Mutating a minibinder against a universal stress protein

Our target was a nucleotide-binding universal stress protein of the UspA family, from Bacillaceae.

Here is its sequence: MIVVPIDGSNHSLNALEYAVKAAESFREKILLVNVQQVKDRNFYIDSPKMKPSDKVLEKEGETALQKAVDFLESKVEYDTKIRIGVPSIEIANEARDQNASAIIMGSRGNGPVVSQILGSVSYGVLHLSSCPVTIVPGRE

And here is the 64-residue minibinder we started from: SSEVEQYRKFVKETLDEIEHGDVREDIKEFRDDIDALLAAGDFYYFRIYFKILQLYVADYRASQ

Here is the predicted structure of the unmutated complex.
Amino acid sequence: MIVVPIDGSNHSLNALEYAVKAAESFREKILLVNVQQVKDRNFYIDSPKMKPSDKVLEKEGETALQKAVDFLESKVEYDTKIRIGVPSIEIANEARDQNASAIIMGSRGNGPVVSQILGSVSYGVLHLSSCPVTIVPGRE
Amino acid sequence: SSEVEQYRKFVKETLDEIEHGDVREDIKEFRDDIDALLAAGDFYYFRIYFKILQLYVADYRASQ
């Protein structure tokens, strides 16, 4: 099984495109993983009455996965998983729980800064993973 | 407690020094994750993540 973290961004979809080729070559199933945090990364969206229920977070995870599911269609056998927590911890733990053969994920690379290939999630996954990790560079 | 104080000092000093770019945003993301671990009382992952943050910043500084 190949674990592919998906956050709804084009970077994660580019990583998925590579992962389909790898999954076909190795005759492996893909597990799409989205991780939801209680804290929104957009600080302009703050509601003090809100601790989202697990059900709300699961729906947001499904929305984040939608483009990936649409891309896969029937190209390769796949499952989906939505986890709640710190992204790199949850990604590494899911891969361990599944005895994944690899994690294939996007790097962070939207900026012109060449020395910053890796974002916080991919950097964390590289330090926490017990299986091979493939970083797929972003396209500018 | 001493490790927590070292962490808070490290983050403050690092954000005061690194004023722009994706690296600053990454450090804030690490901080938010580590603060969540501390709030949950998860000192096992707190120590691991604090070390990972230190390595991330060191890698950035080495690349300048």

Nothing was measured in a lab, so every structure and every effect I describe is a computed prediction.

The first design carried Y60F, and the bottom line was improved predicted binding. On the binder's third helix, Y60 had made no lasting contact with the target, whereas F60 rested against the target's I117. Losing the hydroxyl may have suited the ring to that nonpolar neighbour. This design became the template, meaning the best so far, on which the next mutation was made.

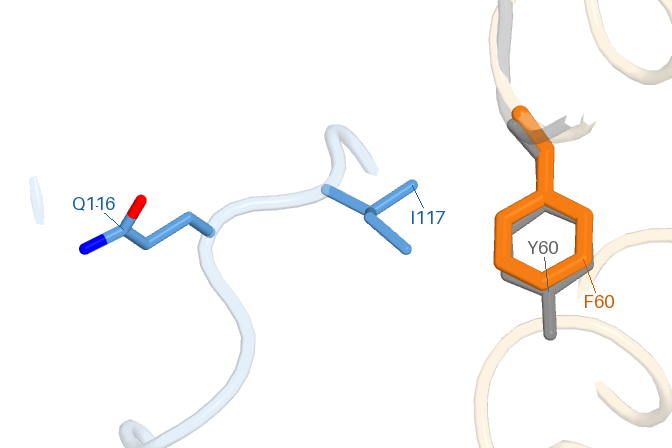
Y60F beside the target's Q116 and I117, with the old side chain in gray, the new one in orange and target residues in blue. The close-ups each come from a single predicted structure, whose polar contacts are dashed; some don't hold up in repeat predictions, and the text doesn't count them.

For the D59F variant, one position earlier, the interface was predicted to bind far worse. The binder's D59 had been hydrogen-bonded to the target's Y123. With phenylalanine there, the binder could not be placed reliably, so I have no new contacts to describe. Perhaps a bulky ring did not fit where a short polar group had been. The template stayed as it was.

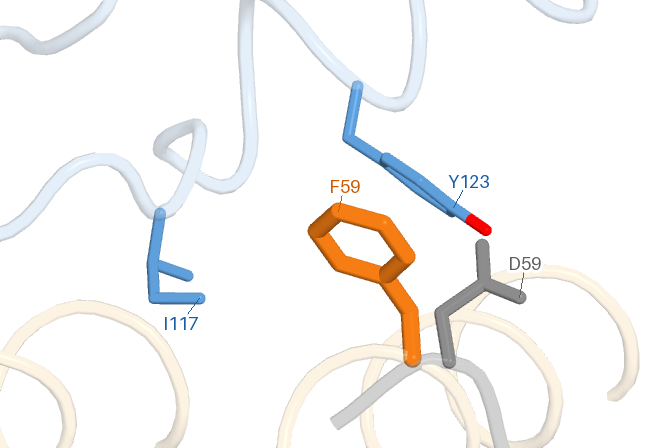
D59F, with the target's I117 and Y123.

If the binder was given A36Y, the prediction went, it would bind the target better. A36, on the second helix, had no regular partner, but tyrosine reached a target loop and lay against G85 and V86. Covering that surface with a flat ring plausibly helped. Elsewhere, the binder's Y45 gained a hydrogen bond to the target's N93, while binder D26 lost touch with target G119. A36Y joined Y60F in the template.

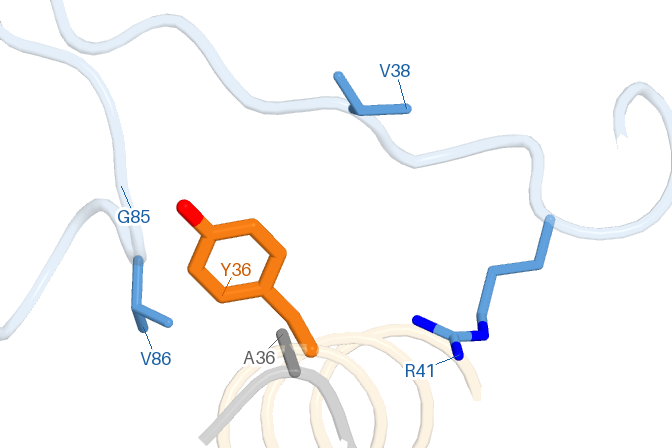
A36Y, with the target's V38, R41, G85 and V86.

In the D59R variant, predicted recognition of the target was far poorer than in the template. Aspartate had both touched and hydrogen-bonded to the target's Y123, which arginine only grazed. The backbone hydrogen bond between binder L55 and Y123 went too, as did the bond from binder Y45 to target N93. The long, positive side chain may have unsettled this end of the third helix, and it was not kept.

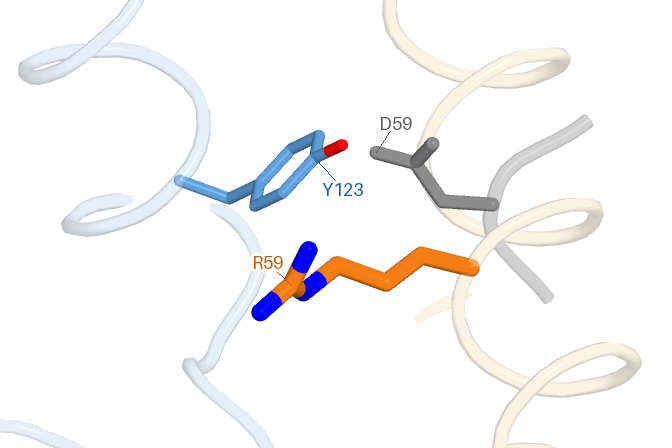
D59R, with the target's Y123.

In the presence of D33T, modelled binding appeared greatly diminished. In the template, D33 on the second helix hydrogen-bonded to the target's Q37 and leaned on its V86. Threonine retained only V86, and a turn away the binder's L37 came off the target's V86 and I89. The missing hydrogen bond is one likely cause, and threonine's branching close to the backbone is also awkward in a helix. D33 stayed.

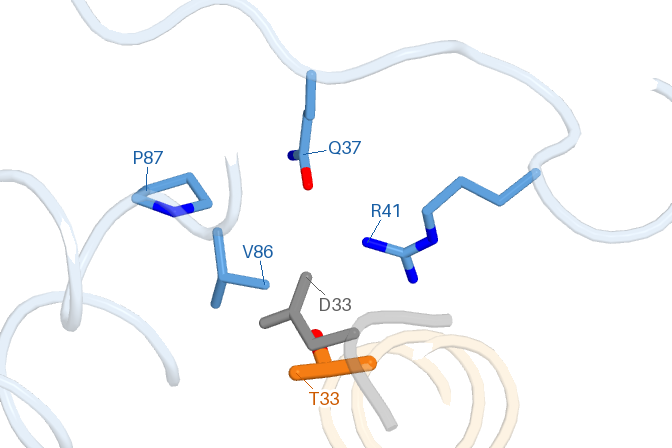
D33T, with the target's Q37, R41, V86 and P87.

Given I48V, the expected binding was essentially unaltered. Isoleucine at this third-helix position had only brushed the target's L128, and the shorter valine did likewise, so there was probably little to lose. A hydrogen bond appeared between binder S63 and target Q116 without evident benefit, and the template did not change.

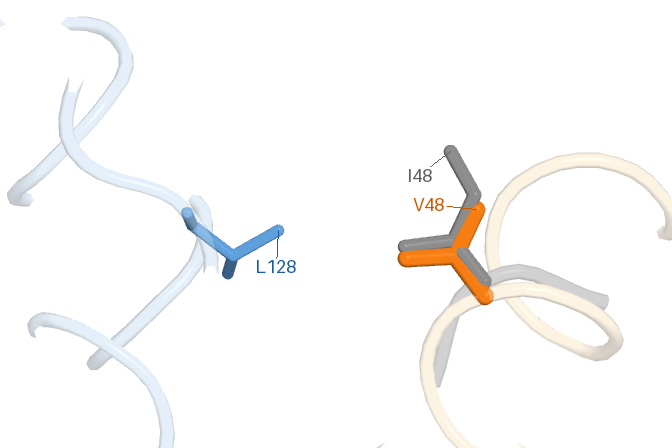
I48V, with the target's L128.

The bottom line on L55E was poorer predicted binding. The binder's L55, on the third helix, had sat against the target's Y123 and shared a backbone hydrogen bond with it. Glutamate bonded to the target's H127 instead, and binder D59 stopped packing against Y123. A charge is costly to pull out of water, and I suspect the new bond did not repay that cost. The template kept its leucine.

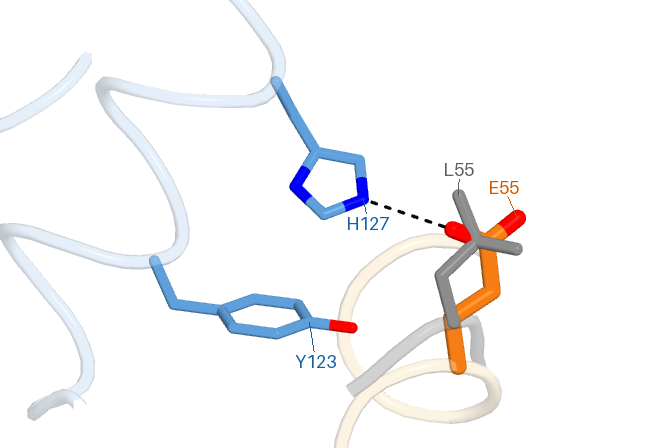
L55E, with the target's Y123 and H127.

For the Y49M variant, the computed interface bound better. Y49, on the binder's third helix, had touched the target's V86 and I89 and hydrogen-bonded to its S88. Methionine kept only I89, so the contacts alone do not explain the gain. Possibly a flexible nonpolar chain settled more easily here than a rigid ring. The template now carried Y60F+A36Y+Y49M.

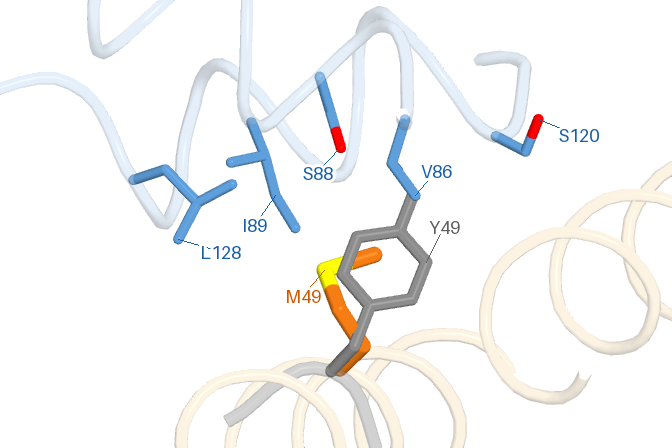
Y49M, with the target's V86, S88, I89, S120 and L128.

With D33P, the binder was predicted to hold the target far less well. Proline still met the target's V86 but could not make aspartate's hydrogen bond to Q37, and binder Y36 slipped off V86. Proline also lacks the backbone hydrogen that a helix relies on, which may have added to the damage. It was not carried forward.

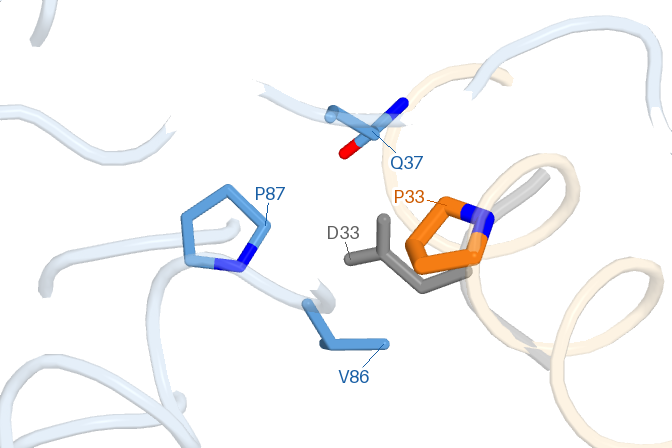
D33P, with the target's Q37, V86 and P87.

In the E29S variant, predicted recognition was about equal to the template's. E29 had stretched from the binder's second helix to hydrogen-bond with the target's S120, which the short serine scarcely reached. Apparently that bond was worth little, as often happens when water can take a partner's place. The template retained E29.

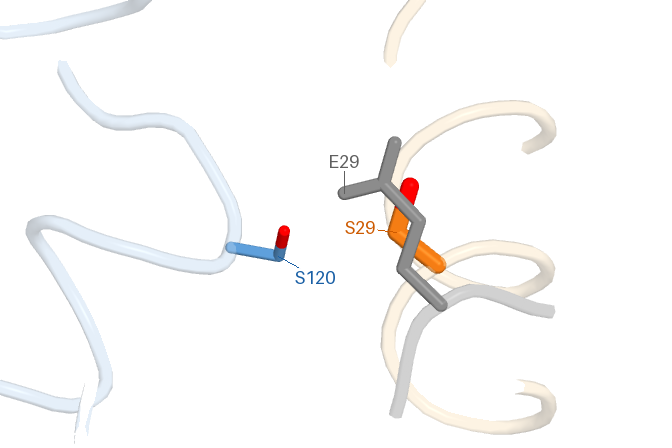
E29S, with the target's S120.

With D33L present, computed binding appeared much weaker, and the mutation was dropped. Leucine lay against the target's V86 and also its P87, but the hydrogen bond to Q37 was gone. Notice that leucine is comfortable in a helix, so helix strain cannot be the whole story at position 33. Threonine, proline and leucine all removed the carboxylate and its bond to Q37, which I take to be the likeliest common cause.

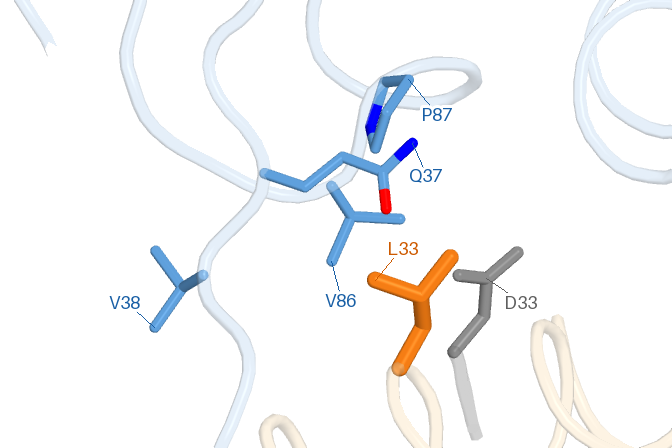
D33L, with the target's Q37, V38, V86 and P87.

Given Y36W, binding was expected to stay about the same. Tryptophan held on to the target's V86 and traded G85 for V38. The contact between binder F60 and target I117, which had lapsed in the template, also returned. The larger ring seemed to shift the packing without improving it, and tyrosine remained.

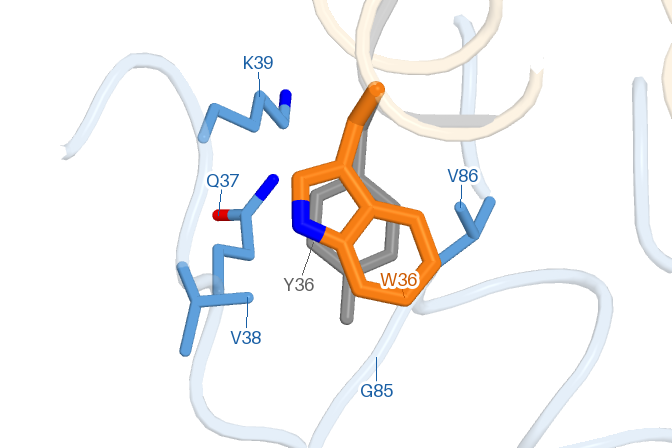
Y36W, with the target's Q37, V38, K39, G85 and V86.

For D22Q, the bottom line was no real change in predicted binding. D22, on the binder's second helix, only skimmed the target's V114 in the template, while the longer, neutral glutamine settled against both R108 and V114. Extra contact in this area evidently counted for little, and the template stood.

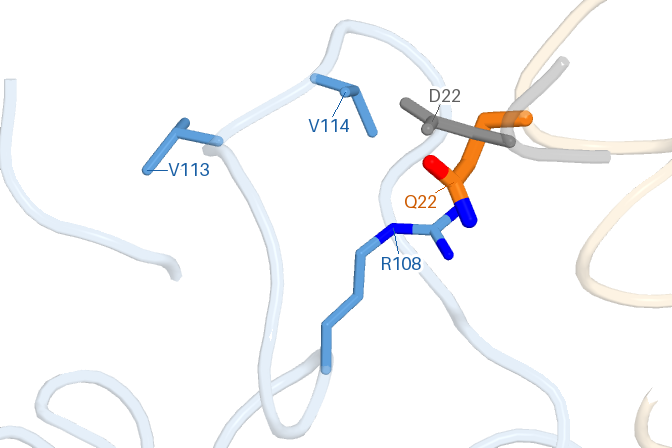
D22Q, with the target's R108, V113 and V114.

For the Y36A variant, the modelled interface bound much as before. This undid an earlier gain, and the contacts with the target's G85 and V86 duly vanished, so the contacts do not tell us why nothing was lost. Y49M had arrived in between and may have made the ring dispensable, since a mutation's value can depend on its background. The template kept Y36.

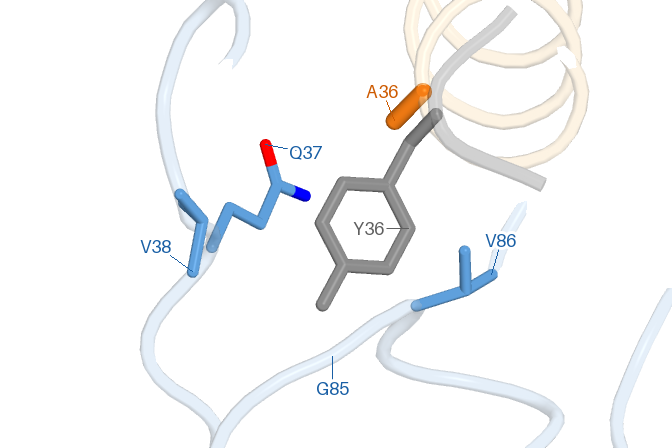
Y36A, with the target's Q37, V38, G85 and V86.

If the binder was given Y36H, it was predicted to bind no differently. Histidine touched the target's V38 in place of G85 and V86. With alanine, histidine and tryptophan all roughly matching tyrosine, position 36 looked permissive in this template, which again went unchanged.

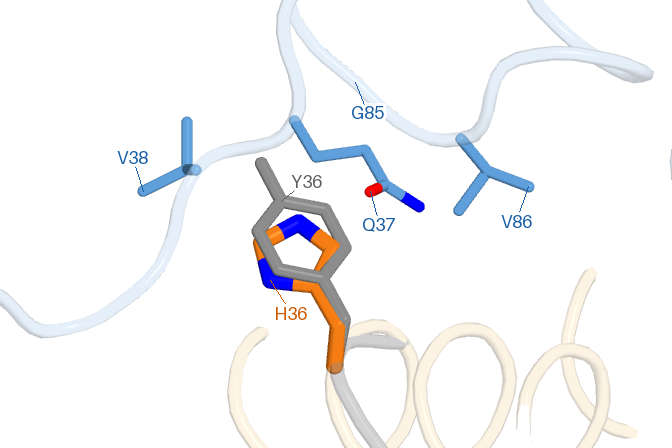
Y36H, with the target's Q37, V38, G85 and V86.

In the L55I variant, computed recognition was on a par with the template's. Isoleucine leaned on the target's H127 rather than Y123. Binder Y56 also lost its backbone hydrogen bond to Y123, while binder F60 regained target I117. Glutamate had left Y123 too and fared worse, which suggests that staying nonpolar mattered more here than the exact partner. L55 was retained.

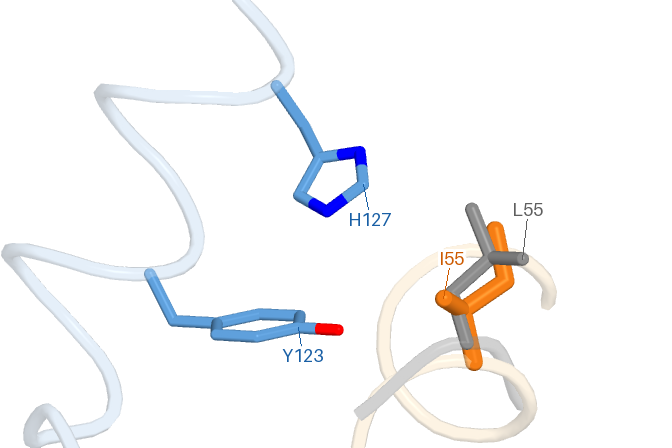
L55I, with the target's Y123 and H127.

In the presence of D59N, predicted binding appeared unaffected. Asparagine gave up the hydrogen bond to the target's Y123 and hardly touched it, and Y123 also lost its packing with binder L55 and its backbone bond with binder Y56. So neither aspartate's charge nor its bond seemed essential. Phenylalanine and arginine, though tried on earlier templates, more probably suffered from their size. D59 stayed in place.

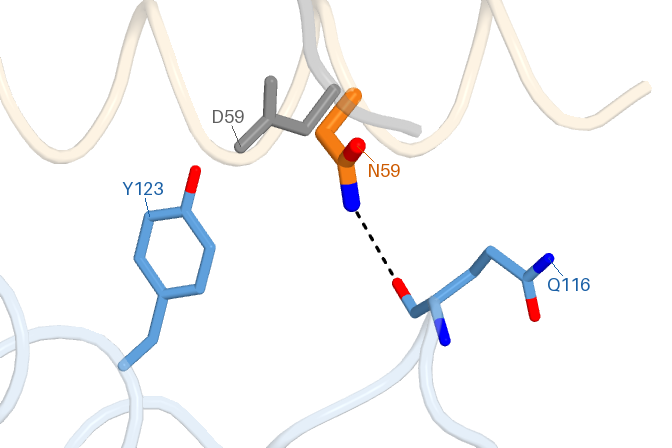
D59N, with the target's Q116 and Y123.

Given L37V, the expected binding was sharply diminished. L37 had reached from the binder's second helix to the target's nonpolar V86 and I89. The valine design yielded no trustworthy arrangement of the complex, so I can only infer the reason. Valine is shorter and less at home in a helix, and it may have failed to cover that patch. It was discarded.

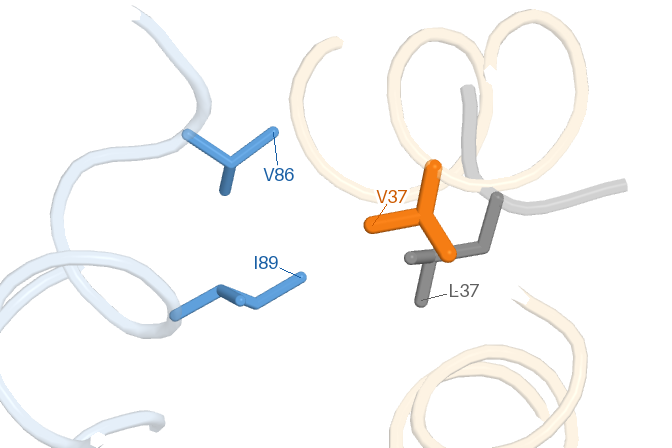
L37V, with the target's V86 and I89.

The bottom line on F30Y was weaker predicted binding. F30, on the binder's second helix, had nestled against the target's S120 and Y123. Tyrosine stayed on S120 and hydrogen-bonded to its backbone, but lost Y123. Binder D26 and Y56 also gained bonds to the target's backbone, at S120 and L118 respectively. These polar gains apparently did not make up for the lost packing between rings, and F30 was kept.

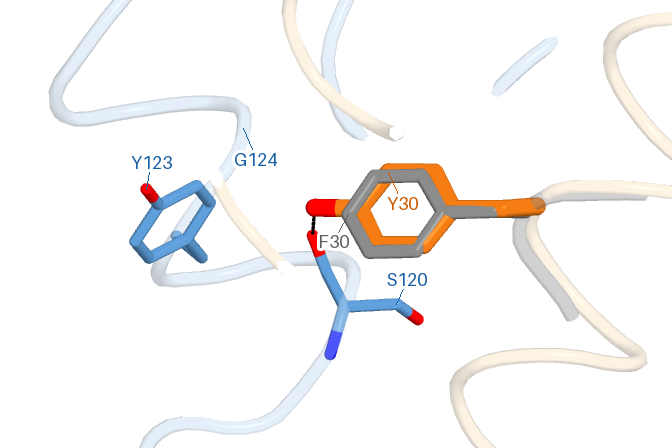
F30Y, with the target's S120, Y123 and G124.

The best design overall was therefore A36Y+Y49M+Y60F, which was predicted to bind far better than the starting minibinder.

Here is its sequence: SSEVEQYRKFVKETLDEIEHGDVREDIKEFRDDIDYLLAAGDFYYFRIMFKILQLYVADFRASQ

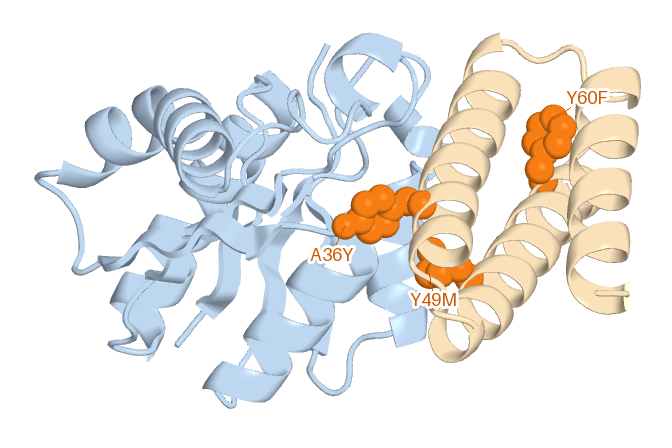
The whole final complex, with the target in pale blue, the binder in pale orange and the side chains changed by A36Y+Y49M+Y60F as orange spheres.

So what did this target want from a binder? The predictions favored nonpolar cover over two areas. The target's V86 and I89 were met by the binder's L37, with Y45 and M49 also on I89, and methionine was preferred to tyrosine at 49. The target's Y123 was surrounded by the binder's F30, I52, L55 and Y56, with phenylalanine favored at 30 and either leucine or isoleucine at 55. Binder Y45, I52 and Y56 were never mutated, nor was D26, which formed a salt bridge with the target's R108, so their importance rests on the modelled structure alone.

Beside those areas, the predictions favored aspartate at binder position 33, facing the target's Q37, and a small polar residue at 59. Phenylalanine was preferred to tyrosine at 60, although its contact with the target's I117 came and went and was absent from the final complex. A ring at 36 helped at first but later seemed optional, and positions 22, 29 and 48 tolerated the substitutions tried.

What the predictions advised against was shortening L37 to valine, replacing D33, putting bulk at 59, placing a negative charge at 55 or adding a hydroxyl at 30. In those last two cases the binder gained hydrogen bonds and still lost predicted affinity, so a new bond should always be weighed against the nonpolar packing it displaces.